The target is bacteriohemerythrin from Methylococcus capsulatus, an oxygen-binding protein with a non-heme di-iron center. The site lies on the outer face of its helices, where exposed hydrophobic side chains sit among acidic and basic ones.

Target sequence: MALMTWTAAEFGTNVGFADDQHKTIFDMVNKLHDTAATGNRSEIGKQLDALIDYVVMHFKSEETEMQKKGYADFAAHKAEHDKLVGVCADLQKKFHAGEAEVNQDTTRFVRDWLVNHIPKVDKLYGPCLSA

The binder is a nanobody of 118 residues, with this starting sequence: QWQLVESGGGLVQAGGSLRLSCTASGFTVSDYIMGWYRQTAGNEREWVAFILRNGGTDYADSVKGRFTISRDNAKNTVYLQMNSLKPEDTAVYYCAAITAADPGNDHWGQGTPVTVSS

In silico complex, binder last:
Amino acid sequence: MALMTWTAAEFGTNVGFADDQHKTIFDMVNKLHDTAATGNRSEIGKQLDALIDYVVMHFKSEETEMQKKGYADFAAHKAEHDKLVGVCADLQKKFHAGEAEVNQDTTRFVRDWLVNHIPKVDKLYGPCLSA
Amino acid sequence: QWQLVESGGGLVQAGGSLRLSCTASGFTVSDYIMGWYRQTAGNEREWVAFILRNGGTDYADSVKGRFTISRDNAKNTVYLQMNSLKPEDTAVYYCAAITAADPGNDHWGQGTPVTVSS
């Protein structure tokens, strides 16, 4: 059973690029989750770097659309993104320095963040961005 | 100094093509997420395309299937191939370099104007 499964009912935002990018993030988290169990630090590092890059790109995509459309809660939404990026950047730095590990608890943290953020925060921009 | 210089913009008729270039100096494009954005007069900047450090790409819905981002590491240059151009693609196009390691400190080019006439 995959750690995360995207469904329109739970995670759909009515914004095409966002839904597509969310699906890709789920796939990357699922892949990293399985790889984390192997202990292969080289492969874990490659997948961690790819996931963080994709998340940063994804947040930039959402943020520019929110600004373009004048979404009222843009600042609060971006603040949530900046917190996760900060946590991810710190983990990435420590992992490559040998000061932290990435294990299945790491990917469960990311899952928990996503399952709270997408349905409760991202969905709110749907009416504005899809208009 | 870190610098991004866009080129290749101009006037083109609808249905035509242009290739934009973005050449970096002071840093290596493959160390960053590289992106193309565009801005029309009186409006906010919108994202167009991204290329990730691992080479993965993504595109805004309005340009999927028509635009292609690519990177030539030997030339330290990122390209945007724009095909099947529409008047709605008229904008100033900007190149940007982004990293999670230094969020909020994106590097931007000066922009290159593109006009698509009907």

All structures and outcomes here come from a predictive model rather than from measurement, so real binding may differ. Residues are numbered sequentially along each chain, not by an antibody scheme. Each round makes one substitution in the reference, meaning the best design so far, and is judged against it.

At the outset, the nanobody's CDR1 and CDR2 cover target D53, Y54, V56 and M57, while CDR3 meets target K60 and V85. The framework takes part too, reaching target residues that include F17, S61, Q67 and K68.

Round 1 makes D58→E in CDR2, and predicted affinity rises. The aspartate hydrogen-bonds to target Q21 and Y54 and rests against Q21 and M57. Glutamate keeps both bonds and the methionine contact, but now leans on Y54 instead of Q21. Its extra methylene probably lets the same carboxylate sit more comfortably beside the tyrosine. Although binder L52 loses contact with target D53, and binder D61 with target F17, this design becomes the reference.

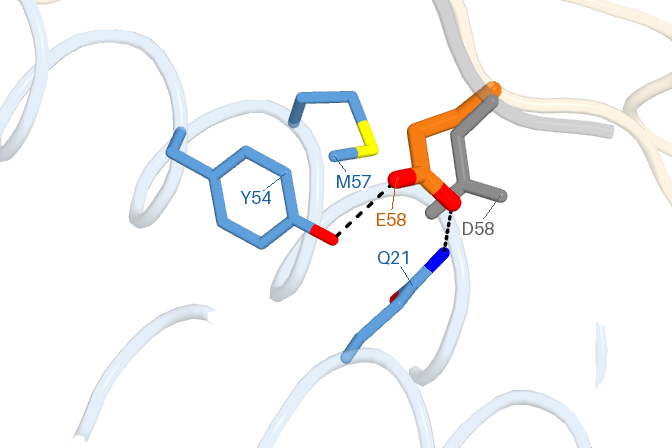
D58→E beside target Q21, Y54 and M57, with the old side chain in gray, the new one in orange and target residues in blue. Here and below, any dashes link polar atoms that lie close in one sampled model; the text goes by what most predictions agree on, which may be fewer bonds.

Round 2 tries G104→Y in CDR3, which the calculation slightly favors. Glycine has no lasting contact with the target, whereas the tyrosine lies against target D82. Elsewhere, binder Y37 takes over from W47 at target T64, and binder D61 recovers target F17. The small gain could come from covering more surface or from restraining a flexible loop. Y104 is carried forward.

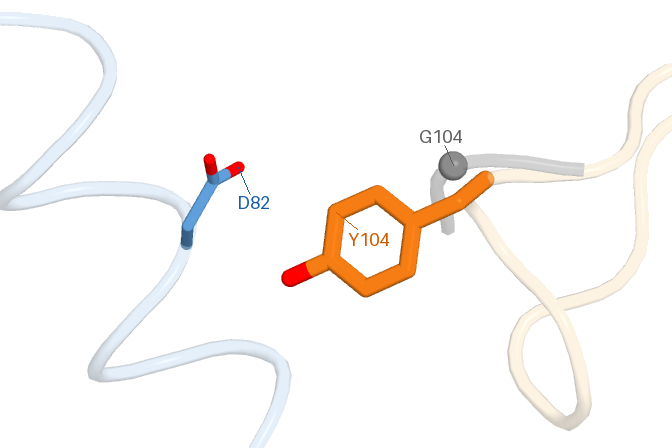
G104→Y with target D82.

In round 3, I33→H in CDR1 is inferior by the score. Isoleucine sits against target D53 and V56. Histidine keeps D53 but leaves V56, touching target Y54 and M57 and hydrogen-bonding to the backbone of target A50. The nanobody shifts as well, making some new contacts while giving up framework contacts with target T64, Q67 and K68. A polar ring seems a poor replacement for an aliphatic group beside the valine, even with an added hydrogen bond. I33 stays.

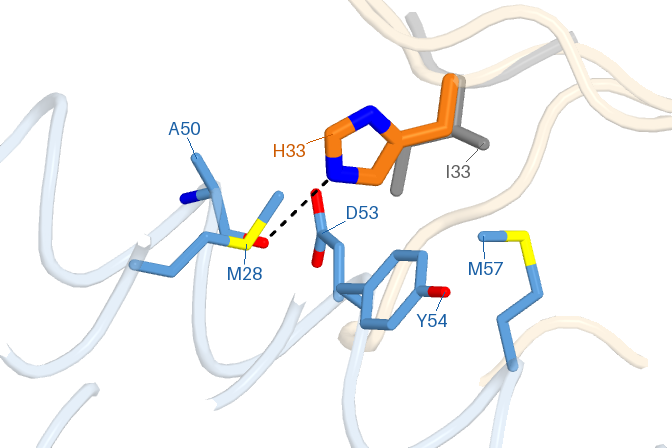
I33→H, with the old binder laid onto the new pose, near target M28, A50, D53, Y54 and M57.

Round 4 tests I33→Y, and predicted affinity falls steeply. The model cannot settle on a reliable placement for this nanobody, so there are no new contacts to interpret. Plausibly the space that isoleucine fills beside target D53 and V56 cannot take so large a ring. The reference stands.

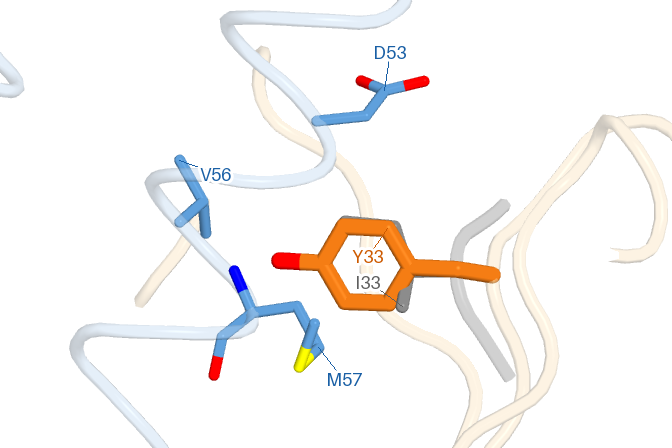
I33→Y with target D53, V56 and M57.

Round 5 introduces P103→Y in CDR3, and the result is slightly superior by the score. Proline touches target V85 and forms a hydrogen bond to target K60 through its backbone. Tyrosine preserves both interactions, lays its side chain against target V56 and K60, and hydrogen-bonds to target E63. A ring is a reasonable partner for valines and the aliphatic stem of a lysine, though removing proline's backbone constraint may also matter. The framework gains contacts at target T64 and K68, while binder D61 leaves target F17. Y103 joins the reference.

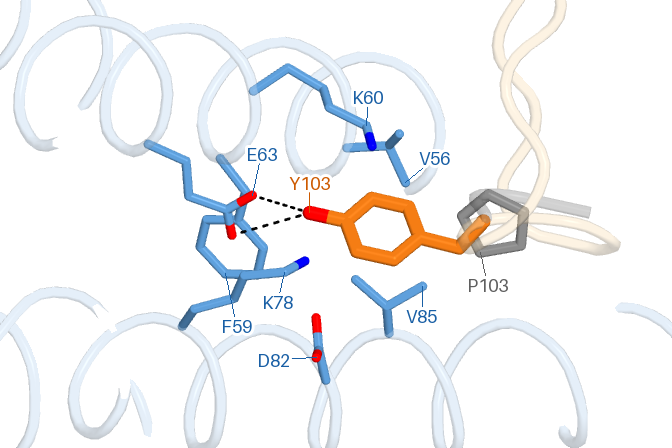
P103→Y among target V56, K60, E63, D82 and V85.

With L52→V in CDR2, round 6 is disfavored by the calculation. Leucine spans target Y54 and M57, while the shorter valine contacts D53 and M57 and no longer reaches the tyrosine. Binder W47 gains contacts with target E65, but binder E44 slips off target K68 and the backbone bond from binder Y103 to target K60 goes. The likely lesson is that leucine's reach to an aromatic neighbor is worth more than a nonpolar contact with an aspartate. L52 is retained.

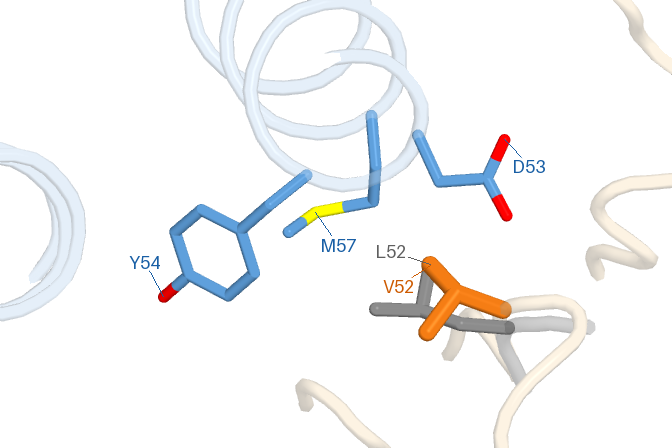
L52→V with target D53, Y54 and M57.

Round 7 makes I98→F in CDR3, and predicted affinity rises slightly. Both side chains lie against target K60, so the phenylalanine finds no new partner. Nearby, binder Y103 gains contact with target D82 and loses its backbone bond to K60. The loop may settle a little differently, but the contacts offer no clear cause. The reference now includes F98.

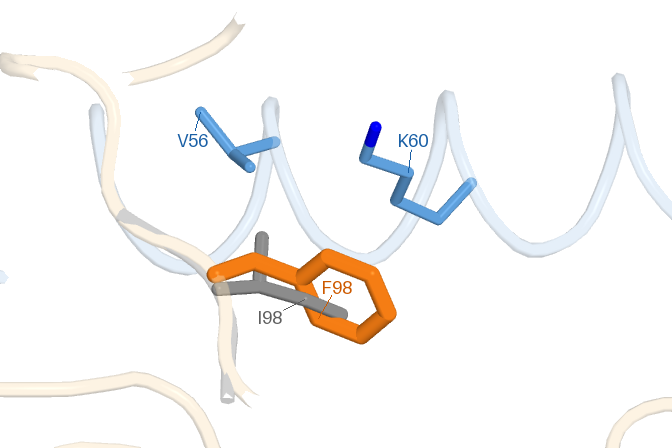
I98→F with target V56 and K60.

Round 8 follows with F98→S, which is about level by the score. Even serine touches target K60. Binder Y103 regains its backbone bond to that lysine and binder Y104 hydrogen-bonds to target D82, while binder W47 loses target T64. The new bonds may offset the missing ring, and in any case position 98 does not appear to need an aromatic residue. With no gain, F98 stays.

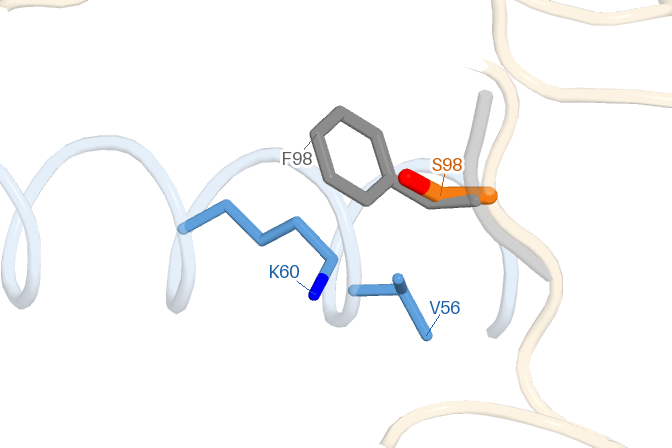
F98→S with target V56 and K60.

In round 9 the substitution is F50→W in CDR2, and the calculation disfavors it. Phenylalanine rests on target M57, a common pairing of an aromatic ring with a thioether. Tryptophan keeps that contact, reaches target K60 and hydrogen-bonds to target S61, but binder E46 no longer lies against target K68. The larger ring may disturb the neighboring fit by more than its added contacts repay. It is not kept.

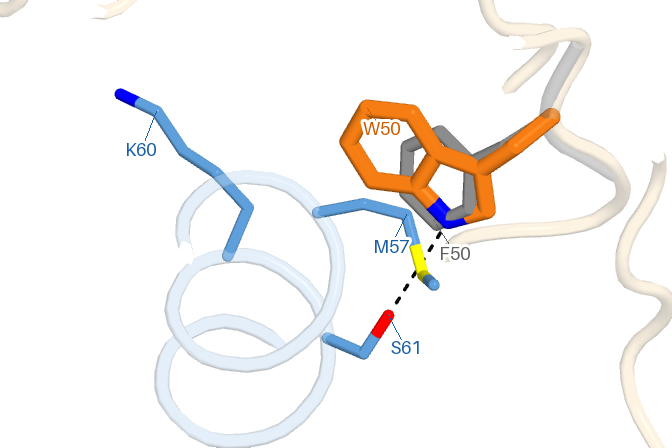
F50→W with target M57, K60 and S61.

Round 10 brings E58→H, and predicted affinity falls. Histidine still lies against target Y54 and M57, but the glutamate's hydrogen bond to Y54 is gone, as is the close contact of binder E46 with target K68. Both acidic residues tried here make the bond, which suggests that the tyrosine hydroxyl is best served by a carboxylate. The reference keeps E58.

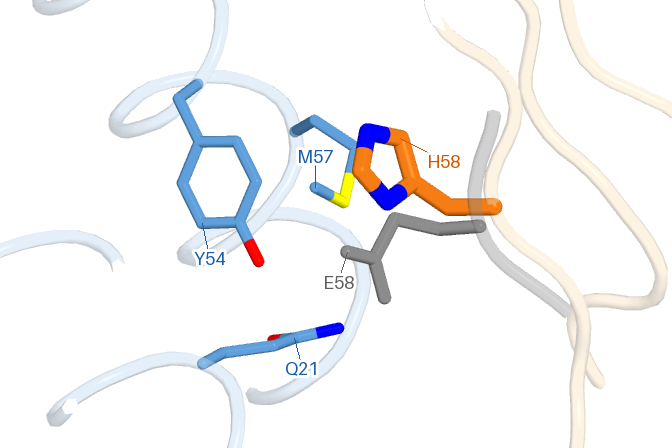
E58→H with target Q21, Y54 and M57.

F50→V, in round 11, is inferior by the score. Valine still touches target M57, though presumably with less surface than the ring. Binder W47 loses target T64, and binder E46 comes close to the like-charged target E65, with new contacts at target D53 and A89 apparently not making up the difference. Since both a larger and a smaller residue do worse, phenylalanine looks well sized for this spot, and it remains.

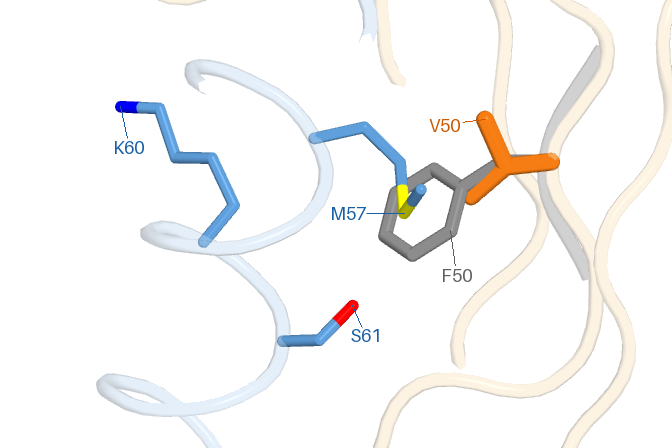
F50→V with target M57, K60 and S61.

Round 12 tests Y103→W, and predicted affinity is essentially unchanged. Tryptophan covers the same target residues as tyrosine, namely V56, K60, D82 and V85, and hydrogen-bonds to target D82 in place of E63. This looks like an even trade, with no return on the extra bulk, so Y103 stays.

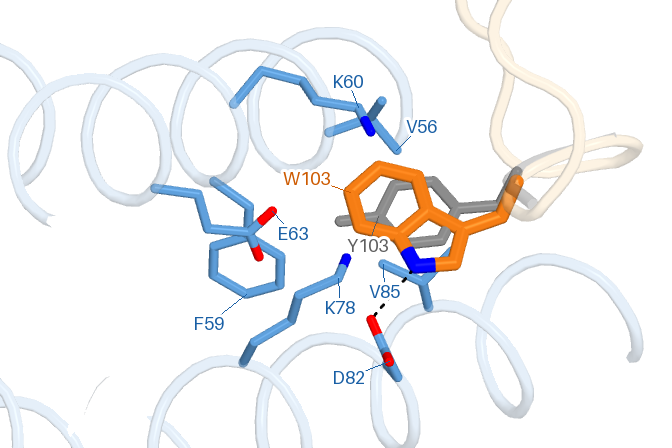
Y103→W among target V56, K60, E63, D82 and V85.

Round 13 makes A100→T in CDR3, a substitution the calculation disfavors. Alanine only grazes target I52, V56, V85, A89 and Q92, while threonine makes firmer contact with I52 and A89. Meanwhile binder Y103 loses target D82, binder E44 loses target Q67, and target D20 acquires both a salt bridge with binder K64 and a like-charged neighbor in binder D61. A branched, polar side chain may crowd this mostly nonpolar patch, although such scattered changes leave the cause uncertain. A100 is retained.

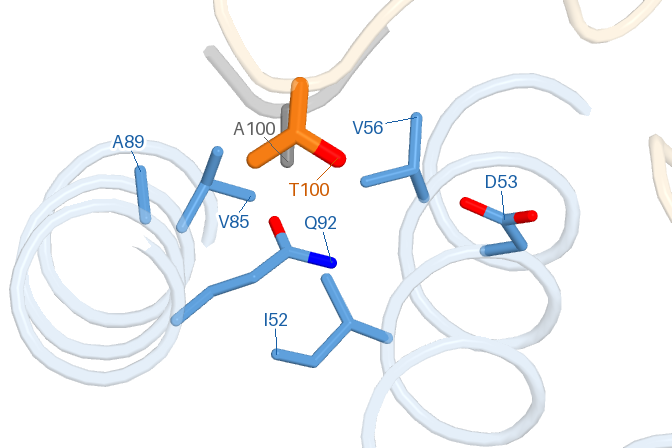
A100→T with target I52, V56, V85, A89 and Q92.

In round 14, Y103→K is neither favored nor disfavored. Lysine keeps target V85 and hydrogen-bonds to the backbone of target D82, giving up the tyrosine's contacts with target V56, K60 and E63. Binder F98 now touches V56, which may compensate, while binder Y104 leaves D82. The reference is unchanged.

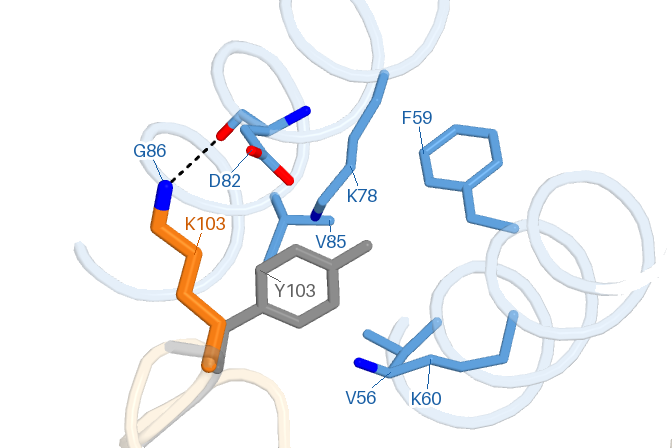
Y103→K among target V56, K60, D82 and V85.

Round 15 tries Y103→R, and predicted affinity holds about steady. Like lysine, arginine bonds to the backbone of target D82 and rests on V85, and it also reaches target G86. Binder Y104 again loses D82. Neither basic residue forms a salt bridge here, and positive charge brings no evident advantage, so tyrosine remains.

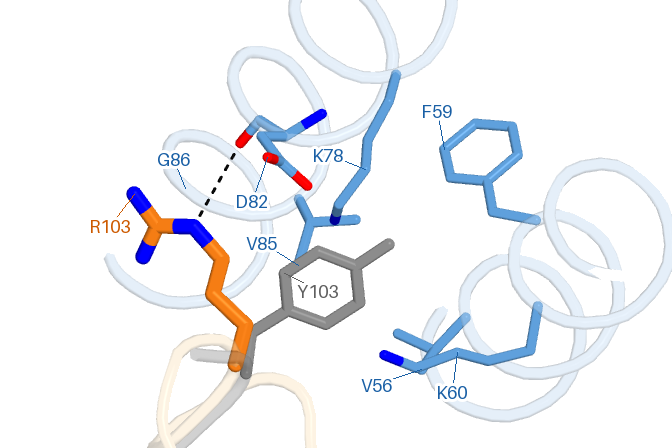
Y103→R among target K60, D82, V85 and G86.

Y103→F, in round 16, comes out about equal by the score. Phenylalanine lies against target V56, K60 and V85 and bonds to K60 through its backbone, but has no hydroxyl to offer target E63. That hydrogen bond therefore seems dispensable. Given how alike the aromatic and basic residues fare, the small gain in round 5 may reflect a longer side chain or the removal of proline more than anything specific to tyrosine. Y103 is kept.

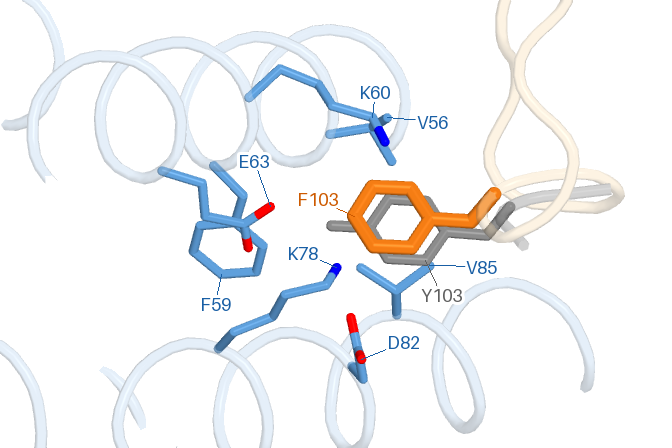
Y103→F among target V56, K60, E63 and V85.

Round 17 makes I33→A, which is far inferior by the score. Alanine loses the isoleucine's contacts with target D53 and V56 and finds no stable replacement. Other binder residues pick up target Q21, D53 and M57, but framework contacts with target T64, Q67 and K68 are lost, much as with histidine. Taken together, the substitutions here suggest that isoleucine's size and shape help seat the whole nanobody. I33 stays.

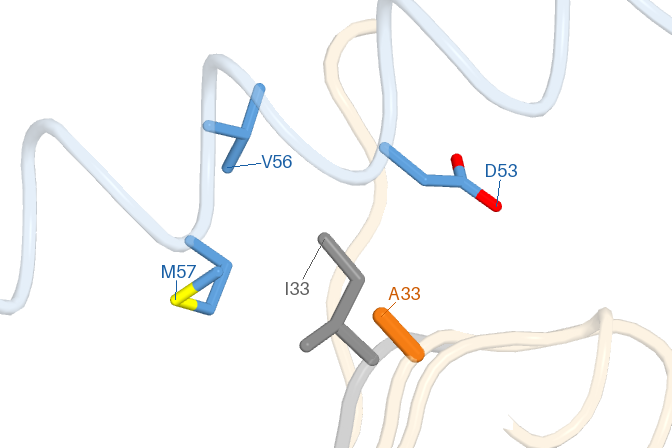
I33→A with target D53, V56 and M57.

With R53→H in CDR2, round 18 sees predicted affinity fall slightly. Arginine lies along target D53 and forms a salt bridge with it, whereas histidine offers only a hydrogen bond from its own backbone. Being shorter and mostly uncharged, histidine probably cannot replace the ion pair. Binder E58 also loses its close packing with target Y54, and the framework loosens at target Q67 and K68. The arginine is retained.

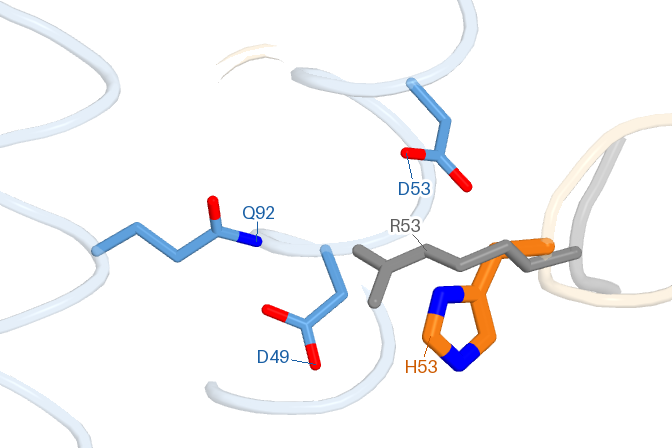
R53→H with target D49, D53 and Q92.

The best design overall is the reference set in round 7, carrying D58→E, G104→Y, P103→Y and I98→F. It is far superior to the start by the score, and its interface is predicted with confidence.

Final sequence: QWQLVESGGGLVQAGGSLRLSCTASGFTVSDYIMGWYRQTAGNEREWVAFILRNGGTEYADSVKGRFTISRDNAKNTVYLQMNSLKPEDTAVYYCAAFTAADYYNDHWGQGTPVTVSS

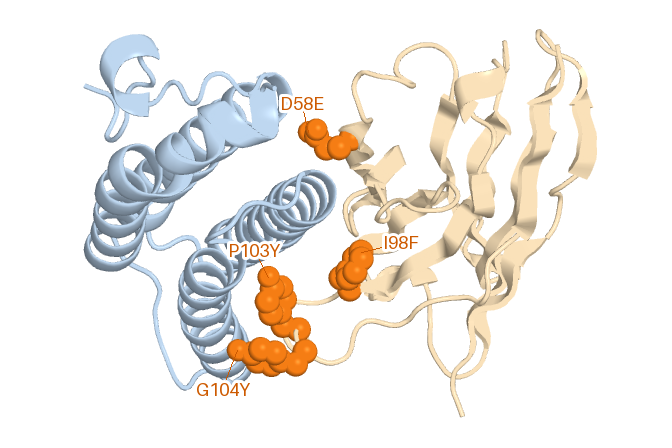
The whole final complex, with the target in pale blue, the binder in pale orange and the side chains that differ from the start as orange spheres.

For this target, the predictions favor closely fitted hydrophobic side chains over the helix bearing D53, Y54, V56 and M57. On the binder, that means isoleucine at 33, the most sensitive position tested, with phenylalanine at 50 and leucine at 52. They also favor specific polar partners alongside: glutamate at binder 58 to hydrogen-bond with target Y54 and, more mildly, arginine at binder 53 to pair with target D53. The modelled interface also includes binder W47 and salt bridges from binder E46 to target K68 and from binder D106 to target K60, though no substitution tests these.

CDR3 offers smaller predicted gains and more freedom. Tyrosine is slightly preferred to glycine at binder 104, position 103 accepts aromatic or long basic residues, and 98 takes phenylalanine or serine about equally, but 100 is better as alanine than as threonine. What the predictions argue against is shrinking binder 33 or putting a ring there, resizing 50, shortening 52, and giving up the polar pairings at 53 and 58, even when the replacement brings new contacts.